# Designing a Nanobody against an IS150 InsJ-like Helix-Turn-Helix Domain

The target is the Insertion element IS150 protein InsJ-like helix-turn-helix domain-containing protein from Campylobacterales; the sequence shown may be one domain of it. Helix-turn-helix domains are best known for binding DNA.

Target sequence: MGKIKRLEIDETTSVVIREIIKEDHRYRVRKRANAILYKSQEYSVKEIANLLEVRADTVYEWICKYELEGVESFYDKQGRGRKSILKDSDADRIREQVINSPSVPVANAKVREKLKIFVHDNTLKNYLKKTQIELHKSKESTT

The binder is a nanobody, a single antibody domain that makes contact mostly through three loops, CDR1, CDR2 and CDR3. Its residues are numbered sequentially along the chain shown, not by an antibody scheme.

Starting binder sequence: QVQLQESGGGLVQAGGSLRLSCAASGNSSETNVIGWYRQAPGKEREFVAAIDRGGITAYADSVKGRFTISRDNAKNTVYLQMNSLKPEDTAVYYCASYQSKYWGQGTQVTVSS

Here is the predicted structure of the unmutated complex.
Amino acid sequence: MGKIKRLEIDETTSVVIREIIKEDHRYRVRKRANAILYKSQEYSVKEIANLLEVRADTVYEWICKYELEGVESFYDKQGRGRKSILKDSDADRIREQVINSPSVPVANAKVREKLKIFVHDNTLKNYLKKTQIELHKSKESTT
Amino acid sequence: QVQLQESGGGLVQAGGSLRLSCAASGNSSETNVIGWYRQAPGKEREFVAAIDRGGITAYADSVKGRFTISRDNAKNTVYLQMNSLKPEDTAVYYCASYQSKYWGQGTQVTVSS
Repeated sequence: MGKIKRLEIDETTSVVIREIIKEDHRYRVRKRANAILYKSQEYSVKEIANLLEVRADTVYEWICKYELEGVESFYDKQGRGRKSILKDSDADRIREQVINSPSVPVANAKVREKLKIFVHDNTLKNYLKKTQIELHKSKESTT
Repeated sequence: QVQLQESGGGLVQAGGSLRLSCAASGNSSETNVIGWYRQAPGKEREFVAAIDRGGITAYADSVKGRFTISRDNAKNTVYLQMNSLKPEDTAVYYCASYQSKYWGQGTQVTVSS
């Protein structure tokens, strides 16, 4: 029975989801993000399905995938949420925005704000390691 | 804290079947959804199937109709019944939960022709 609980979303994640709803050019991505936001506001799956004009089982699948993958679940499976969102060709743009950041969460906030790229912190962390982009090492320790 | 333990992998001929298990322990709020992923050598990890505590399922298109995910909430264990196996299903299968925070160690599935 566990369908009645609202989906709990922390403030940082809520900001990311609202930006995706407002800014992402892909209608399906915005639609999935809206479903999650509505669920966090105690809308039933039936209400969400009606609002978004999709089948209820589609909404259930979106919620299930979100709980499993987070924000990455909004993007299509062409390999792609994690890998295709952060492309090798983005490395210079990303380096420019994050080089003075003391931590991955701060860097990711800049990437969202300036580049309109929406990924989890861990996805950005792995990308920075892969592309050998180092963050600013001020007196701040790792966290 | 969540711990995930896969079992049930092995060698099977094409057209055969296997049943994987994922036993979950720890914080119940972080095991509402448990999913299966797989990774073949040289390829990226891909989603296979997921199920929540209420029985709602999701499947990758490549396995729909052949694989069935199910769950025993009393044992906090998730099962993946894999039927009509093909050589391209050969991979290490992982279970995962909680926004990709927790992963099992994986179980090898090898499908021979």

Structures and outcomes alike are computed: everything said here about binding comes from a structure prediction model, not a laboratory test.

## The site and the starting interface

The site is mostly helical. Target residues Tyr60, Glu61, Cys64, Lys65, Tyr66, Glu67, Leu68, Glu69 and Glu72 lie in helices, while Gly70, Gly79 and Arg80 lie in loops. It offers a few greasy or aromatic surfaces, chiefly Tyr60, Cys64 and Leu68, set among charged side chains.

In the starting model, CDR1 contributes Asn32, which hydrogen-bonds to target Glu67, and Val33, which packs against Cys64, Glu67 and Leu68. In CDR2, Ile56 covers Tyr60 and Ala58 rests on Glu61. In CDR3, Gln99 and Ser100 pair backbone to backbone with the target, Gln99 with Glu67 and Leu68, Ser100 with Leu68; Gln99 also packs on Gly70. Framework residues Tyr37 and Phe47 help enclose Leu68, with Tyr37 also hydrogen-bonding to Glu69 and Phe47 lying against Lys65.

Each variant below is compared with the incumbent, the best design so far.

## I56P and S97K

This variant pairs a CDR2 substitution, I56P, with a CDR3 substitution, S97K. It ranks lower than the incumbent, which stays in place. Ile56 had packed on target Tyr60, and Ser97 had only grazed Leu68. The model gives no reliable placement for either new residue. Proline's rigid ring may suit this loop poorly, but the two effects cannot be separated.

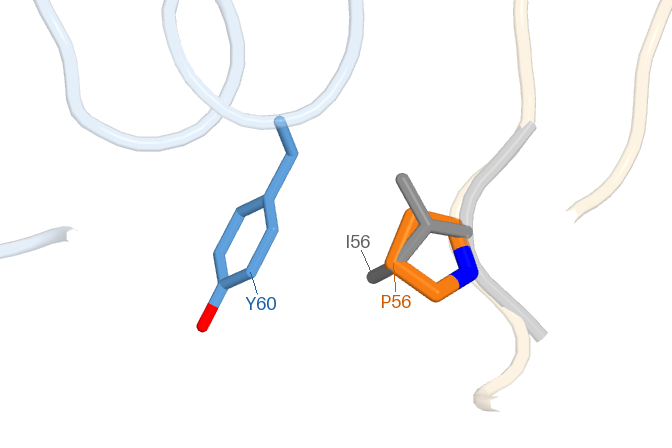
Close-up of I56P near target Tyr60, with the old side chain in gray, the new one in orange and the target's residue in blue. Throughout, dashed lines are the polar contacts of just the one model drawn; the text counts only contacts that most of the models share.

## V33I and G55W

Here V33I in CDR1 is combined with G55W in CDR2. Predicted binding is reduced, and the incumbent is kept. Val33 had packed on target Cys64, Glu67 and Leu68, whereas Gly55 had no steady contact to lose. Neither replacement is placed with confidence. Both substitutions add bulk, so crowding is a reasonable suspicion, though this pair alone cannot say which residue matters.

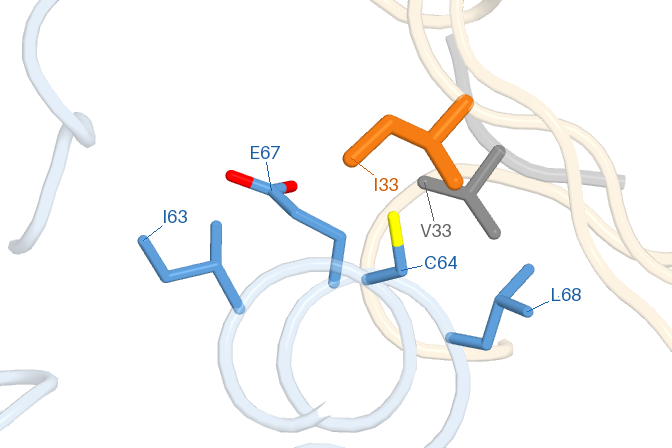
Close-up of V33I beside target Ile63, Cys64, Glu67 and Leu68.

## N32L and G35I

Both substitutions, N32L and G35I, fall in CDR1. The variant ranks far lower, so neither is carried forward. Asn32 had hydrogen-bonded to target Glu67, and Gly35 had lightly touched Leu68. The new leucine and isoleucine have no dependable modelled position. Leucine's side chain cannot hydrogen-bond to Glu67, which may contribute, but the added bulk at position 35 is an equally open explanation.

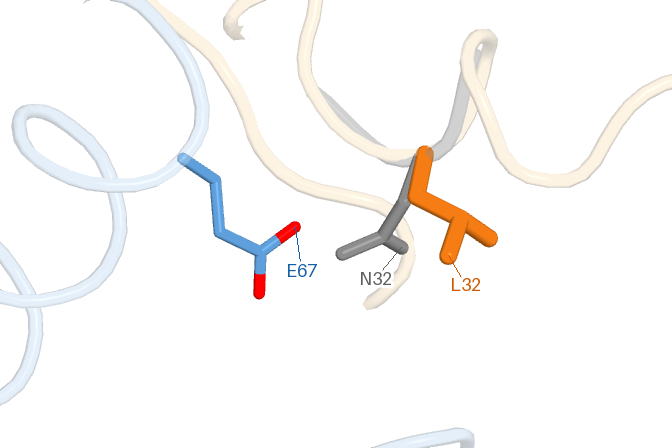
Close-up of N32L near target Glu67.

## V33I

This variant tests V33I by itself, again in CDR1. The substitution is predicted to be damaging, and valine stays. Val33 had packed against target Cys64, Glu67 and Leu68; the model is too unsure of Ile33 to show what replaces those contacts. Since isoleucine is just as greasy but slightly larger, the likelier problem is size rather than polarity. The result also shows that V33I needs no partner to lower the ranking.

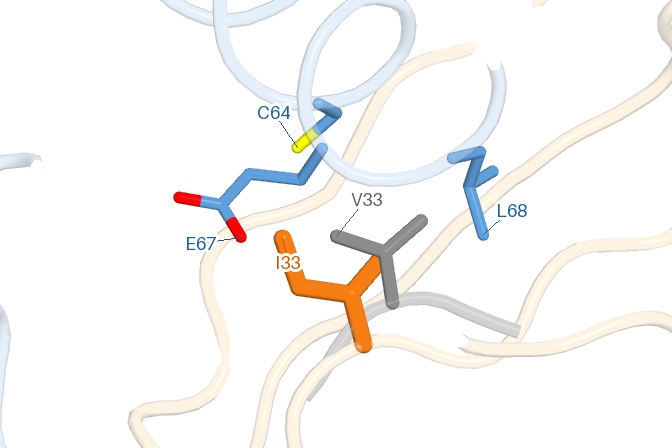
Close-up of V33I alongside target Cys64, Glu67 and Leu68.

## A96K

A96K places a lysine in CDR3. Predicted affinity decreases, and the incumbent keeps its alanine. Ala96 had made only slight contact with target Leu68, and Lys96 cannot be placed reliably. A long, positively charged side chain is probably a poor match for a greasy leucine, with the target's own Lys65 also in this site.

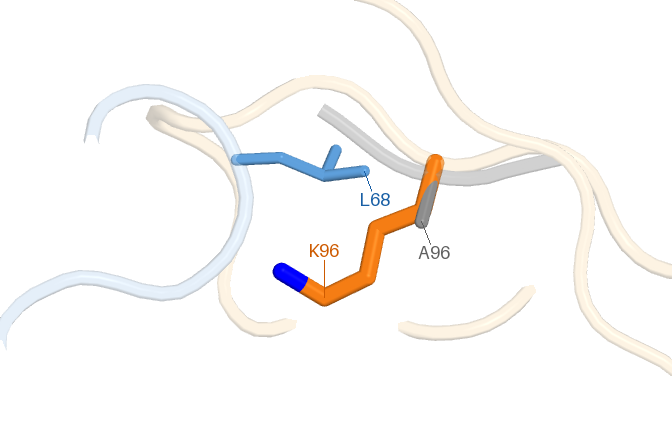
Close-up of A96K near target Leu68.

## Q99D and S100A

Two neighboring CDR3 residues change together, Q99D and S100A. The variant ranks lower and is set aside. Gln99 had paired through its backbone with target Glu67 and Leu68 while packing on Gly70, and Ser100 had made a backbone pairing with Leu68. No trustworthy arrangement emerges for either replacement. Asp99 brings a negative charge toward a surface containing Glu67 and Glu69, so repulsion may play a part; S100A's share remains unknown.

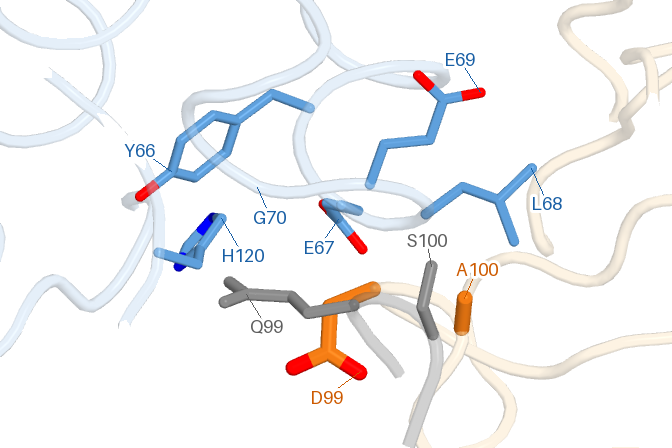
Close-up of Q99D and S100A with target Tyr66, Glu67, Leu68, Glu69, Gly70 and His120.

## I56Q and Y98S

I56Q in CDR2 is joined by Y98S in CDR3. Predicted binding is essentially unchanged, and the incumbent remains the reference. Gln56 still packs on target Tyr60, as Ile56 did. Tyr98 had brushed Glu67 and Leu68, while Ser98 brushes only Glu67. The binder also shifts, bringing Ala58 against Cys64. That new contact may offset what is lost elsewhere, but the pair cannot be untangled.

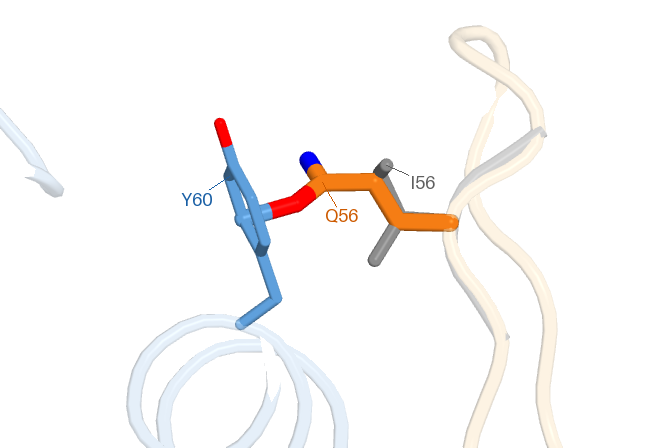
Close-up of I56Q at target Tyr60.

## I56L and T57S

Adjacent CDR2 residues are replaced here, I56L and T57S. Together they are predicted to be tolerated, with no real change in rank, so they are not adopted. Leu56 keeps the packing on target Tyr60, and its backbone gains a hydrogen bond to the same residue. Ser57 makes faint contact with Tyr60, where Thr57 had no steady contact. The binder shifts slightly in the process. Leucine is as greasy as isoleucine, which fits the preserved packing, but the contacts do not explain why the extra hydrogen bond brings no predicted gain.

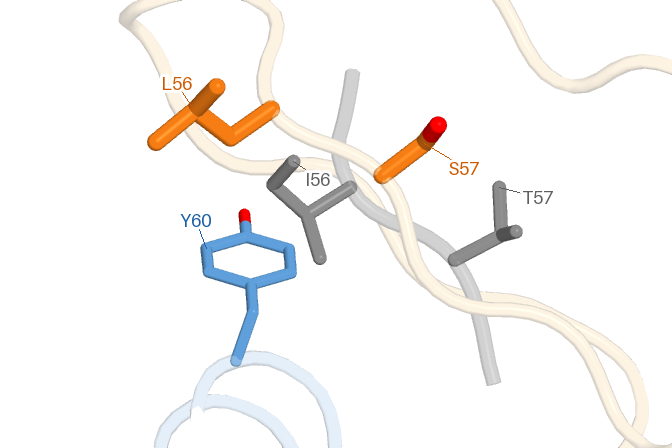
Close-up of I56L and T57S at target Tyr60.

## D52L

D52L exchanges a charged CDR2 residue for a greasy one. The variant ranks lower, and aspartate is retained. Asp52 had merely skimmed target Cys64, and Leu52 has no dependable placement. So slight a contact does not explain the result. Losing a negative charge against a target rich in lysine and arginine is one possible cause.

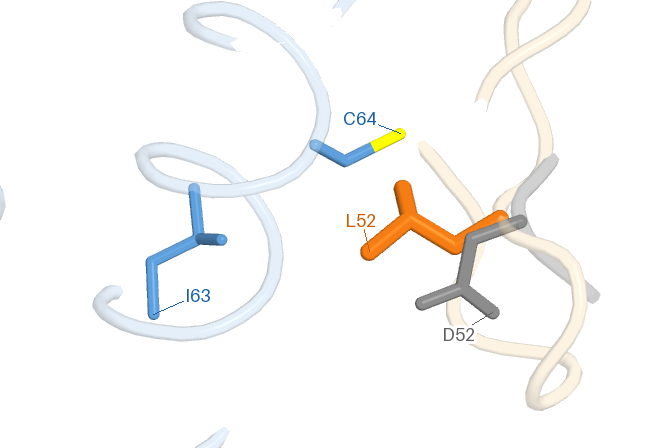
Close-up of D52L near target Ile63 and Cys64.

## V33H and A58T

V33H in CDR1 comes with A58T in CDR2. The modelled interaction gets weaker, and both original residues stay. Val33 had packed on target Cys64, Glu67 and Leu68, and Ala58 had rested on Glu61. The model commits to no clear position for His33 or Thr58. Histidine is larger and more polar than valine, a doubtful fit beside Cys64 and Leu68, but A58T could also be responsible.

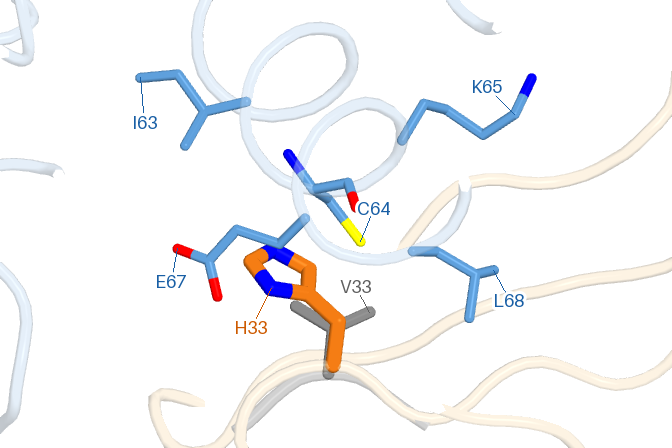
Close-up of V33H with target Ile63, Cys64, Lys65, Glu67 and Leu68.

## G35Q and S97T

This variant joins G35Q in CDR1 to S97T in CDR3. It ranks far lower, leaving the incumbent untouched. Gly35 and Ser97 had each only grazed target Leu68, and neither new side chain is confidently positioned. Contacts this light cannot account for so large a predicted loss. Replacing glycine, which has no side chain, with bulky glutamine may disturb the surroundings, though S97T is not excluded as a cause.

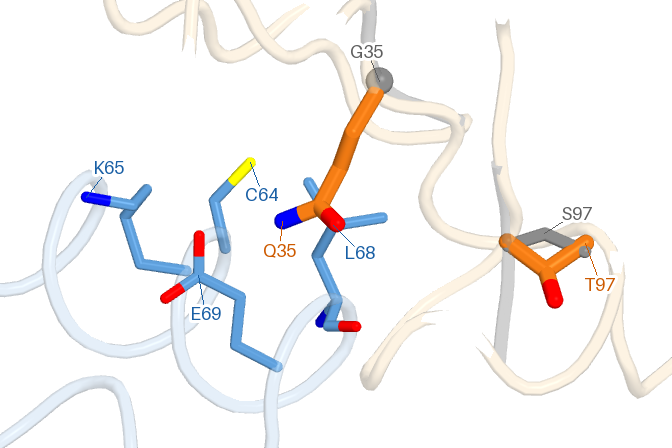
Close-up of G35Q and S97T near target Cys64, Lys65, Leu68 and Glu69.

## A58V

A58V enlarges a small CDR2 residue. Predicted affinity increases by a large margin, and Val58 is carried forward in a new incumbent. Ala58 had packed on target Glu61 alone; Val58 keeps that contact and adds Cys64. The larger greasy side chain probably covers more of the nonpolar surface around the cysteine. Because this is a single substitution, the predicted gain belongs to it.

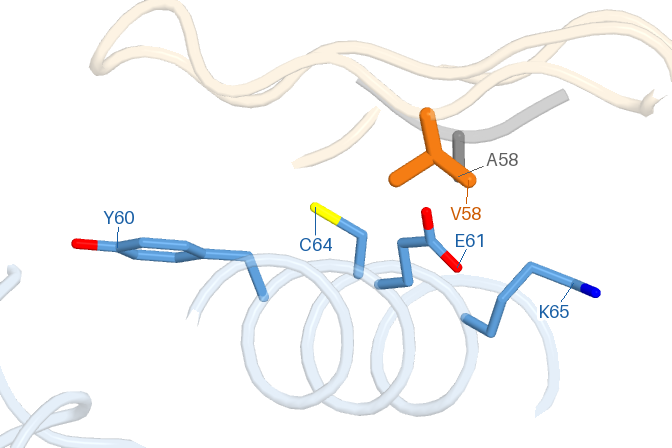
Close-up of A58V with target Tyr60, Glu61, Cys64 and Lys65.

## V33I and G55W, with Val58 in place

V33I and G55W return, now in the incumbent carrying Val58. The pair is predicted to be strongly damaging, so Val33 and Gly55 stay. Val33 had been packing on target Cys64, Glu67 and Leu68, and Gly55 still had no steady contact. Once more, neither replacement can be located with confidence. Val58 does not rescue the pair, and too much bulk remains a plausible reason.

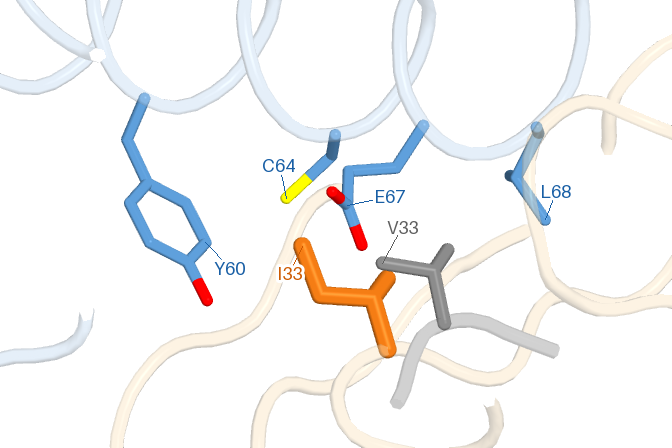
Close-up of V33I in the Val58 background, with target Tyr60, Cys64, Glu67 and Leu68.

## N32I

N32I swaps a polar CDR1 residue for a greasy one. The variant ranks lower, and asparagine is kept. Asn32 had hydrogen-bonded to target Glu67; Ile32 makes no steady contact with the target. The simplest inference is that isoleucine's side chain cannot replace a hydrogen bond to a charged glutamate.

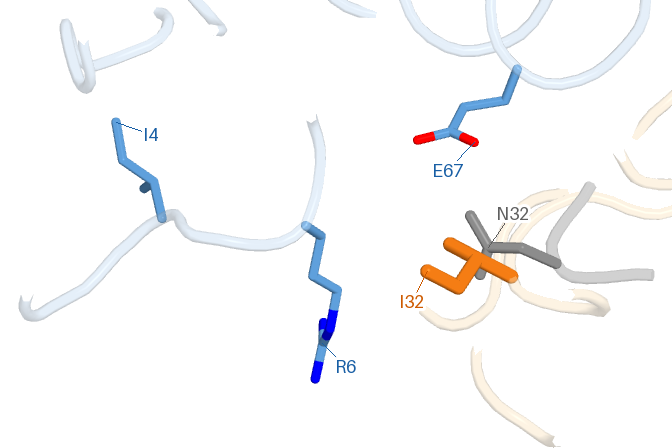
Close-up of N32I near target Ile4, Arg6 and Glu67.

## I56V and S100Q

I56V trims a CDR2 side chain while S100Q lengthens one in CDR3. The variant ranks higher, and both substitutions join Val58 in the new incumbent. In the previous incumbent, Ile56 had packed on target Tyr60 and Cys64; Val56 keeps only Tyr60. Gln100 retains the backbone pairing with Leu68 and adds packing on Glu69. Framework residues Tyr37 and Phe47 also gain packing on Leu68. Glutamine's extra length probably allows the Glu69 contact, but the predicted gain belongs to the pair, not to either substitution alone.

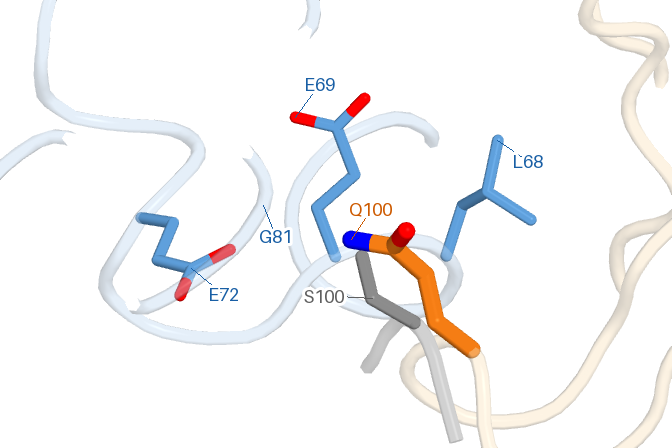
Close-up of S100Q with target Leu68, Glu69, Glu72 and Gly81.

## T57R

T57R puts a long, positively charged side chain into CDR2. Predicted binding is unchanged, and threonine remains. Thr57 had lightly touched target Glu61, and Arg57 does no more. Arginine's charge is opposite to glutamate's, but the model shows no firm new contact, consistent with the flat result.

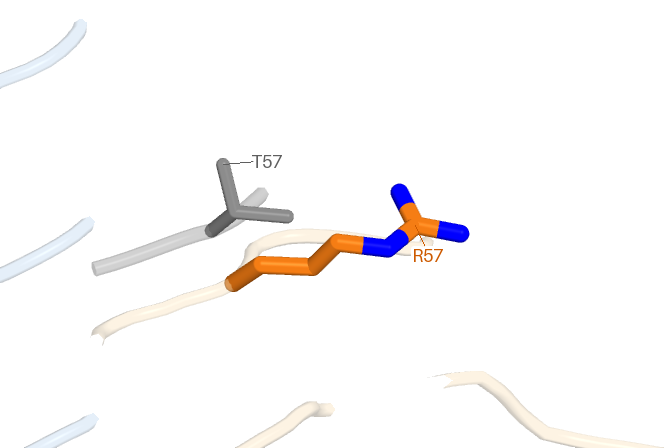
Close-up of T57R, where no target residue lies close enough to be drawn.

## V33L and Q100S

V33L in CDR1 is paired with Q100S, which restores the original serine in CDR3. The variant ranks far lower, so Val33 and Gln100 stay. Val33 had packed on target Cys64, Glu67 and Leu68; Gln100 had combined its backbone pairing to Leu68 with packing on Glu69. The new residues have no reliable modelled position. Leucine may be too large for the space valine fills, while serine is shorter than glutamine; their shares cannot be divided.

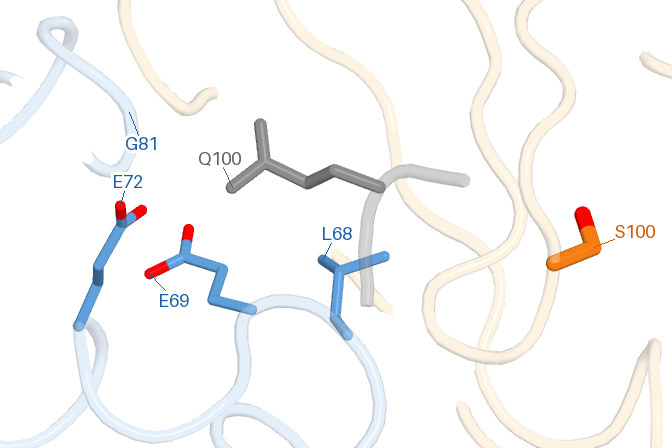
Close-up of Q100S with target Leu68, Glu69, Glu72 and Gly81.

## V56Y

V56Y introduces a large aromatic residue in CDR2. Predicted affinity decreases, and valine is retained. Val56 had packed on target Tyr60. Tyr56 packs on both Tyr60 and Glu61, and its side chain hydrogen-bonds to the backbone of target Asp57. Meanwhile, the binder's Val58 loses its packing on Lys65. The bulky ring may gain its own contacts at a neighbor's expense, though the contacts alone do not prove that this trade explains the ranking.

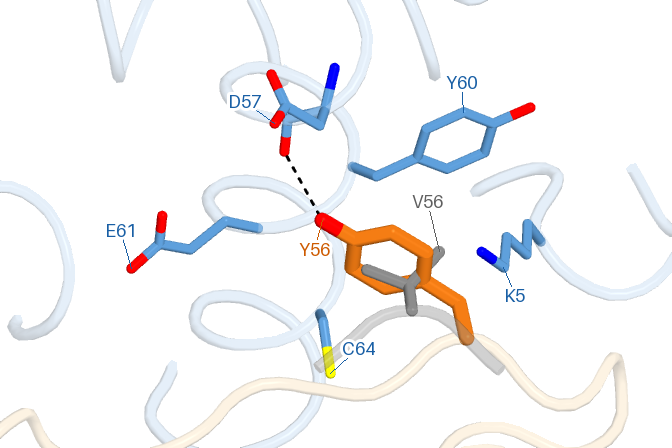
Close-up of V56Y with target Lys5, Asp57, Tyr60, Glu61 and Cys64.

## The best design

The overall best design carries A58V, I56V and S100Q. It ranks far higher than the start, and its predicted interface is held with moderate confidence.

Final binder sequence: QVQLQESGGGLVQAGGSLRLSCAASGNSSETNVIGWYRQAPGKEREFVAAIDRGGVTVYADSVKGRFTISRDNAKNTVYLQMNSLKPEDTAVYYCASYQQKYWGQGTQVTVSS

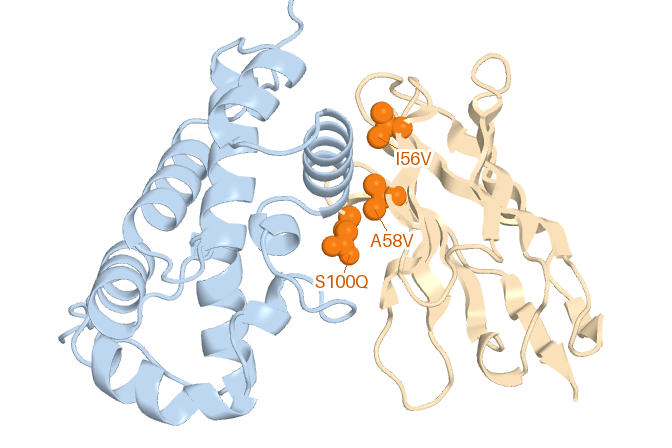
The whole final complex, with the target in pale blue, the binder in pale orange and the side chains that differ from the start as orange spheres.

## What this target wants from a binder

The predictions favor a compact, greasy center with polar contacts around it. Position 58 gives the clearest lesson: valine, set against target Glu61 and Cys64, outranks alanine by a wide margin. Threonine there was tried only alongside V33H, so its own effect is unknown.

Position 33 favors valine against Cys64, Glu67 and Leu68. Isoleucine alone ranks lower; leucine and histidine also appear in lower-ranked variants, but each with a partner. Position 32 favors asparagine, which can hydrogen-bond to Glu67. Isoleucine alone loses that contact, and the leucine result, though shared with G35I, points the same way.

Position 56 is more forgiving. A modest side chain over Tyr60 is enough, with valine in the best design and glutamine and leucine tolerated in their pairs. Tyrosine alone ranks lower despite more contacts of its own, and proline is doubtful. In CDR3, the backbone pairing of residues 99 and 100 with Glu67 and Leu68 is worth preserving, and glutamine at 100 can also reach Glu69, although its benefit was never isolated from I56V.

The predictions advise against lysine at 96 and leucine at 52. They also urge caution with bulk at 35, where both variants rank far lower but neither tests that position alone. More contact is not automatically better: a new side chain must also leave its neighbors' packing intact.